Client: Which surface does this 94-residue minibinder cover on its target, a WGR domain-containing protein from Cyanophyceae?

Target: MGRIAYQFKLWKSAEWRRGERVYWCEVKQDLFGSWVVLRHWRGVKSGKWGMKETVCESYADAETLFEVVAKRREKRNYVRVEG

Starting binder: MSRAVKRWRKFKDEVLEAVLEGDPDALDELVKNYRRAVEKEGDPRDYALDSKGRLLAKDAYRLIRSGMSPEDVEEAREYLERWDEAFLRFLRRQ

Consultant: Its third and fourth helices lie across the target's strands and nearby loops, where Trp11, Trp24, Leu31, Phe32 and Trp49 offer hydrophobic footholds. Every structure and binding outcome here is computed, not measured.

Client: For the first round, how does isoleucine in place of Ala48 compare with the starting binder?

Consultant: Its predicted affinity falls short. This third-helix position still touches the target's Trp49 and now reaches His40, but binder Pro44 loses its backbone hydrogen bond to Trp49. The branched side chain may crowd the site.

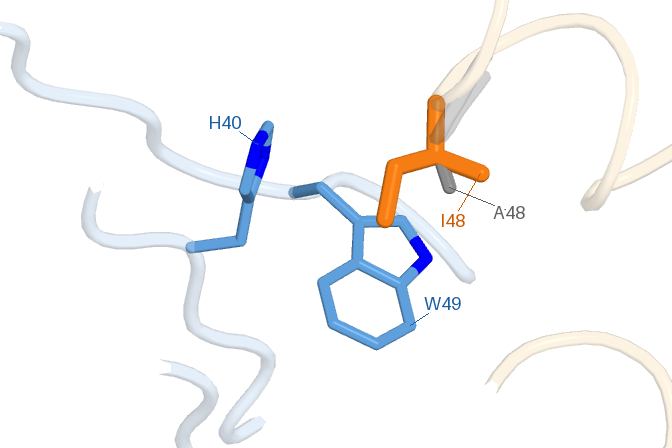
Isoleucine replacing Ala48 near target His40 and Trp49, with the old side chain gray, the new orange and the target blue. Dashes in these pictures mark polar contacts in a single prediction; a bond that most other predictions lack is treated as absent in the text.

Client: Would tyrosines in place of Phe90 and Arg93 be a step backward?

Consultant: Yes, predicted binding worsens sharply. Near the fourth helix's end, Tyr90 gains hydrogen bonds to the target's His40 and Arg42 but leaves Trp49, while Tyr93 gives up the salt bridge to target Glu15. Either loss could matter.

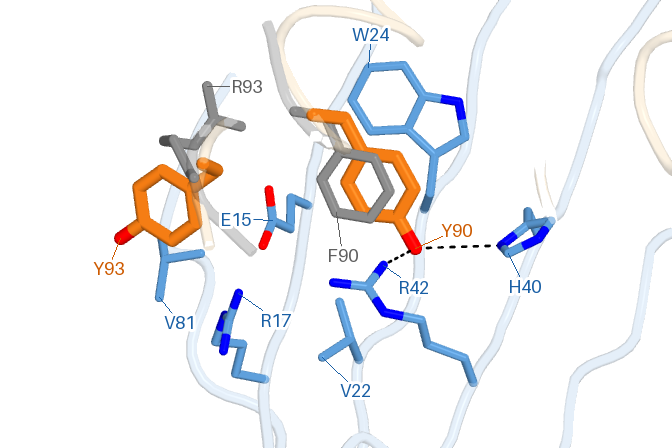
Tyrosines replacing Phe90 and Arg93 near target Glu15, Val22, Trp24, His40 and Arg42.

Client: With glutamine in place of Ala48, is binding more or less avid?

Consultant: Far less avid, the model suggests, and no reliable bound arrangement emerges. Together with isoleucine, this suggests little room beside the target's Trp49.

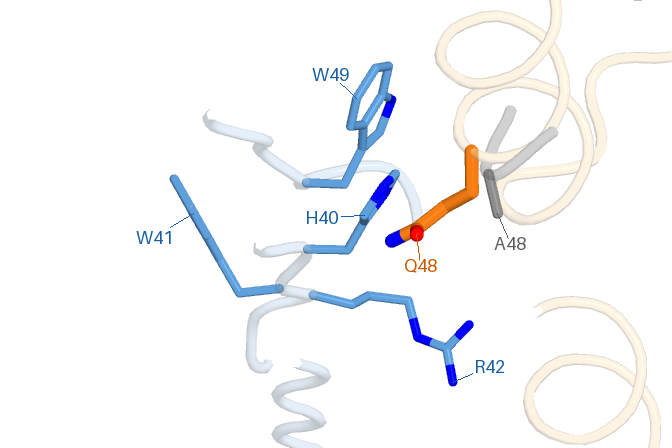
Glutamine replacing Ala48 near target His40 and Trp49.

Client: What does tyrosine in place of Leu55 do to affinity?

Consultant: It lowers predicted affinity greatly. The third-helix tyrosine keeps leucine's contacts with target Leu38, Met51 and Glu53, adding a hydrogen bond to Glu53's backbone. However, binder Glu75 loses its salt bridge to target Arg3, and Pro44 its bond to Trp49. Perhaps the ring shifts the binder.

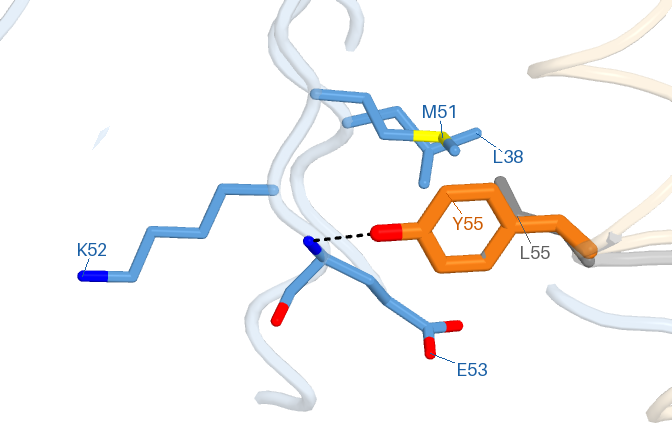
Tyrosine replacing Leu55 near target Leu38, Met51 and Glu53.

Client: Do serine in place of Tyr47 and glutamine in place of Glu75 give the target a stronger partner?

Consultant: Yes, a stronger one is predicted, and it becomes the current lead. In the third helix, Tyr47 only grazes the target, whereas serine hydrogen-bonds to Trp49's backbone. In the fourth, Gln75 trades the Arg3 salt bridge for packing against target Met1, Ile4 and Tyr6, keeping a hydrogen bond to Ile4's backbone. Either replacement could be responsible.

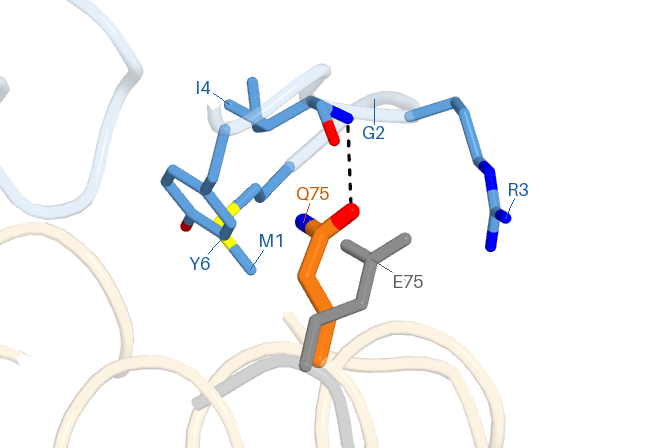
Glutamine replacing Glu75 near target Met1, Arg3, Ile4 and Tyr6.

Client: How do aspartate in place of Gly67 and arginine in place of Tyr79 compare with the current lead?

Consultant: They fall far short in predicted affinity. Asp67, in a loop, makes no lasting contact. Arg79, in the fourth helix, touches target Tyr6 and Phe8 but abandons the ring's contacts with Trp11, Gln29, Asp30 and Leu31. A charge probably suits this largely hydrophobic site poorly, though the replacements are not separated.

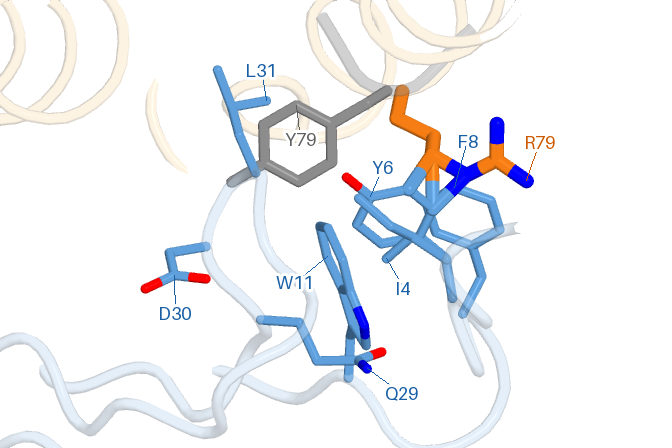
Arginine replacing Tyr79 near target Tyr6, Phe8, Trp11 and Leu31.

Client: Would phenylalanine in place of Tyr79 be a step backward?

Consultant: No, a predicted step forward, and it joins Ser47 and Gln75 in the current lead. The ring still rests against target Tyr6, Trp11, Asp30 and Leu31, without tyrosine's hydrogen bonds to the Gln29 and Leu31 backbone. Those bonds may not repay the cost of burying a hydroxyl.

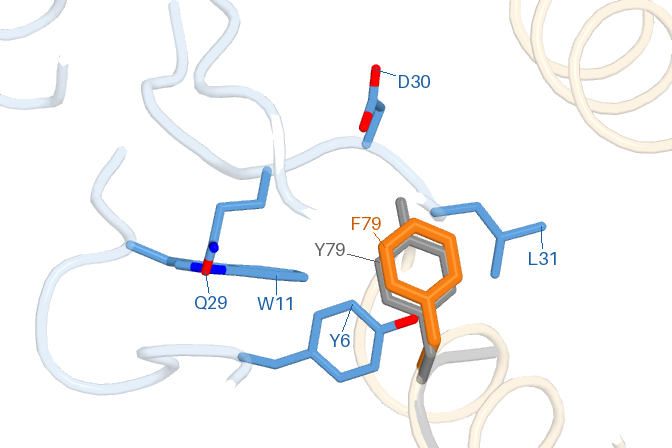
Phenylalanine replacing Tyr79 near target Tyr6, Trp11, Gln29, Asp30 and Leu31.

Client: With glycine in place of Glu39 and tyrosine in place of Leu55, is binding more or less avid?

Consultant: Less avid, by prediction. Position 39, in the second helix, has no steady target contact either way. Tyr55 hydrogen-bonds to target Glu53 but loses Leu38, plausibly a poor exchange.

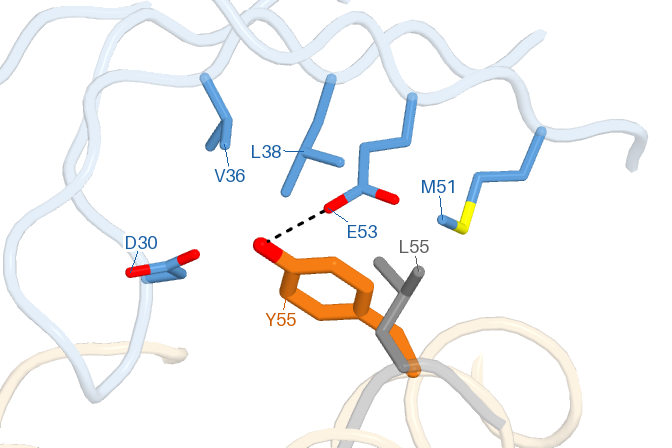
Tyrosine replacing Leu55 near target Leu38, Met51 and Glu53.

Client: What do arginine in place of Glu85 and serine in place of Ala86 do to affinity?

Consultant: Nothing meaningful in the prediction, so the current lead stays. In the fourth helix, position 85 remains out of contact, and serine, nearly alanine's size, likewise touches target Trp24.

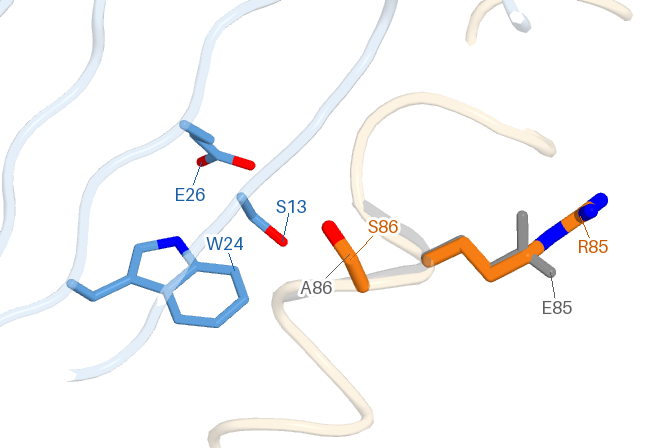
Arginine replacing Glu85 and serine replacing Ala86 near target Ser13, Trp24 and Glu26.

Client: Does valine in place of Ser47 make a stronger partner?

Consultant: No, an equivalent one is predicted, so serine stays. Valine packs against target Trp49 instead of hydrogen-bonding to its backbone, and binder Pro44 regains its own bond there, which may compensate.

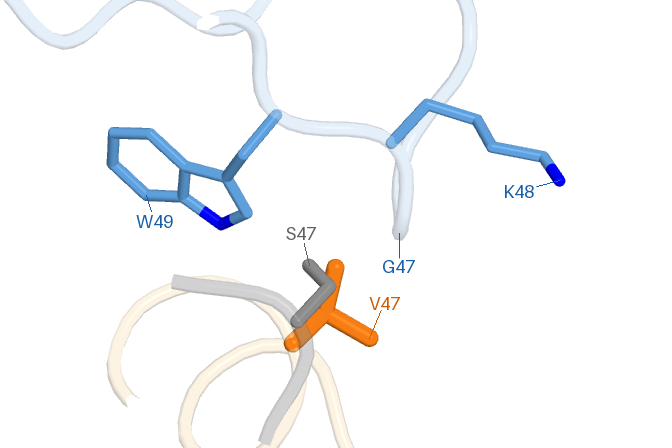
Valine replacing Ser47 near target Gly47, Lys48 and Trp49.

Client: How does alanine in place of Val38 compare with the current lead?

Consultant: It matches closely in predicted affinity and is not kept. Neither side chain at this second-helix position engages the target.

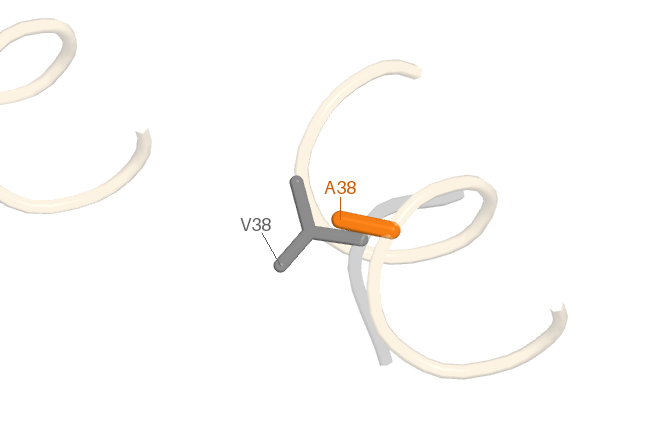
Alanine replacing Val38, with no target residue close enough to draw.

Client: Would alanine in place of Val38 with tyrosine in place of Leu55 be a step backward?

Consultant: Yes, predicted binding worsens. Since Ala38 alone is neutral, suspicion falls on tyrosine, which again exchanges packing against target Leu38 for a hydrogen bond to Glu53.

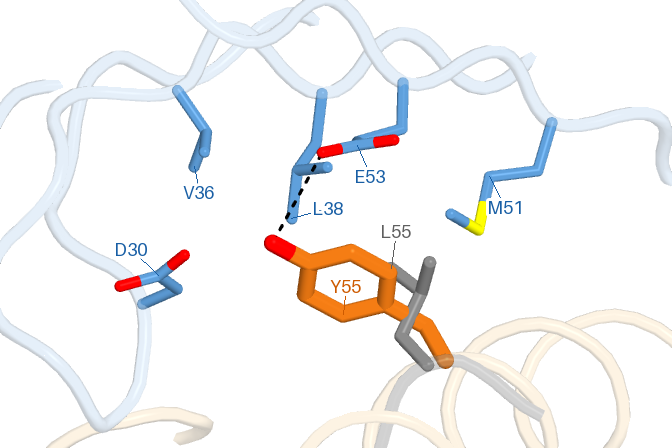
Tyrosine replacing Leu55 near target Leu38, Met51 and Glu53.

Client: With only tyrosine in place of Leu55 in the current lead, is binding more or less avid?

Consultant: Much less avid, according to the model. The same exchange occurs, and binder Gln75 loses a hydrogen bond to target Gly2's backbone. Tyrosine fares poorly even when it keeps Leu38, so its bulk is a likely cause. The contacts do not clearly explain why the penalty varies.

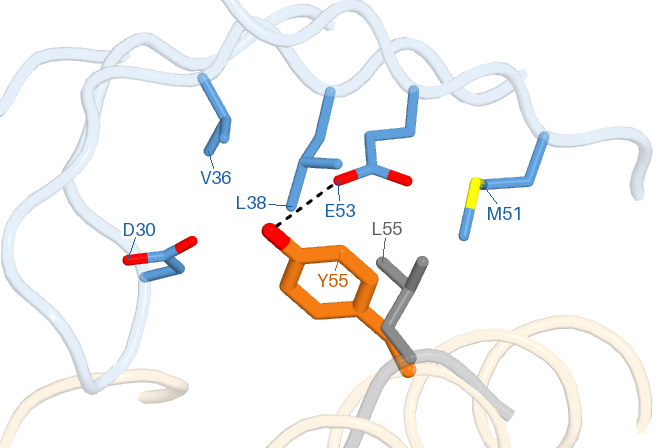
Tyrosine replacing Leu55 near target Val36, Leu38, Met51 and Glu53.

Client: What do valines in place of Arg82 and Leu91 do to affinity?

Consultant: They lower it steeply in the prediction, leaving no trustworthy complex. In the current lead, Arg82 lies against target Phe8 and Leu91 just brushes Trp49. Valine is shorter and less helix-friendly, so it could weaken packing or the fourth helix itself.

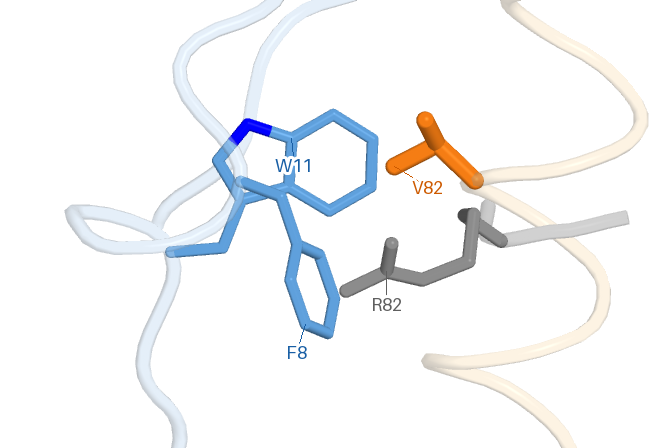
Valine replacing Arg82 near target Phe8 and Trp11.

Client: Do aspartate in place of Ser47 and arginine in place of Ala86 make a stronger partner?

Consultant: No, a predicted equal, so neither is kept. Asp47 preserves the hydrogen bond to target Trp49's backbone. Arg86 still touches Trp24, reaches Lys12 and bonds to Trp11's backbone, while binder Leu63 loses target Leu31. The added contacts bring no apparent net gain.

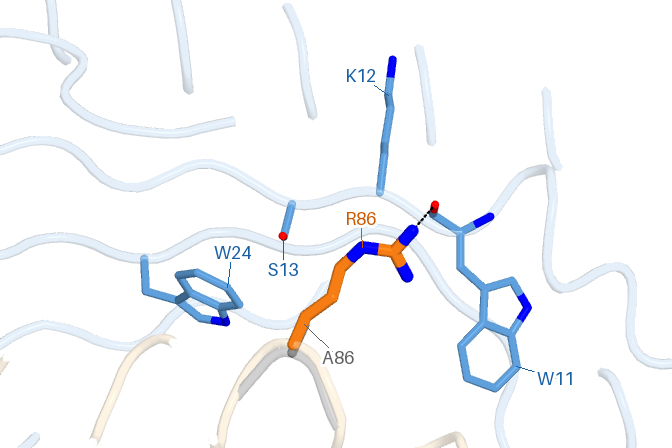
Arginine replacing Ala86 near target Trp11, Lys12 and Trp24.

Client: How do methionine in place of Phe79 and lysine in place of Phe87 compare with the current lead?

Consultant: They fall far short in predicted affinity, with no dependable binding geometry. Two fourth-helix rings disappear, including the one against target Trp24 and His40. Flexible chains, one charged, probably fill these sites poorly, though their effects cannot be separated.

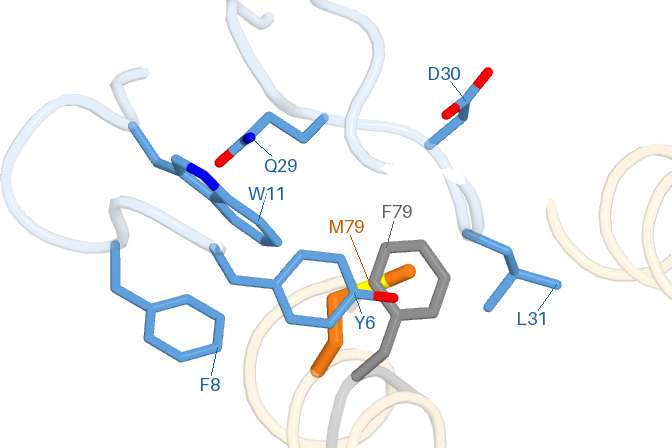
Methionine replacing Phe79 near target Tyr6, Trp11 and Leu31.

Client: Which design comes out best?

Consultant: The one carrying Ser47, Gln75 and Phe79. Its modelled interface is confident, and its predicted binding is far better than the starting binder's.

Final binder: MSRAVKRWRKFKDEVLEAVLEGDPDALDELVKNYRRAVEKEGDPRDSALDSKGRLLAKDAYRLIRSGMSPEDVEQAREFLERWDEAFLRFLRRQ

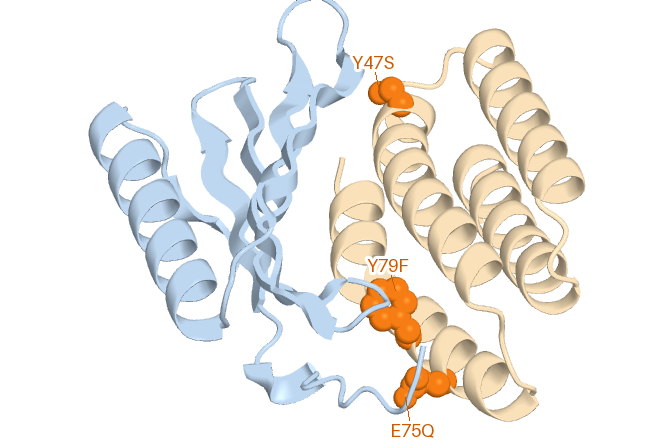
The final complex, with the target pale blue, the binder pale orange and side chains differing from the start as orange spheres.

Client: What does this target want from a binder?

Consultant: The predictions favor an aromatic fourth helix: phenylalanine at 79 against the target's Tyr6, Trp11 and Leu31, with Trp83, Phe87 and Phe90 continuing across its Trp11, Trp24 and Trp49. In the third helix they favor small Ala48 beside target Trp49 and leucine at 55 against Leu38 and Met51. Binder Lys52, Lys58 and Arg93 retain salt bridges to target Glu26, Glu53 and Glu15, though none is tested alone. Gln75 is favored as a pair with Ser47, while positions 47 and 86 tolerate varied side chains.

They disfavor larger residues at 48, tyrosine at 55 and, judging from paired replacements, charges at 79 or 87 and valines at 82 and 91. Here, close nonpolar fit appears to matter more than extra hydrogen bonds.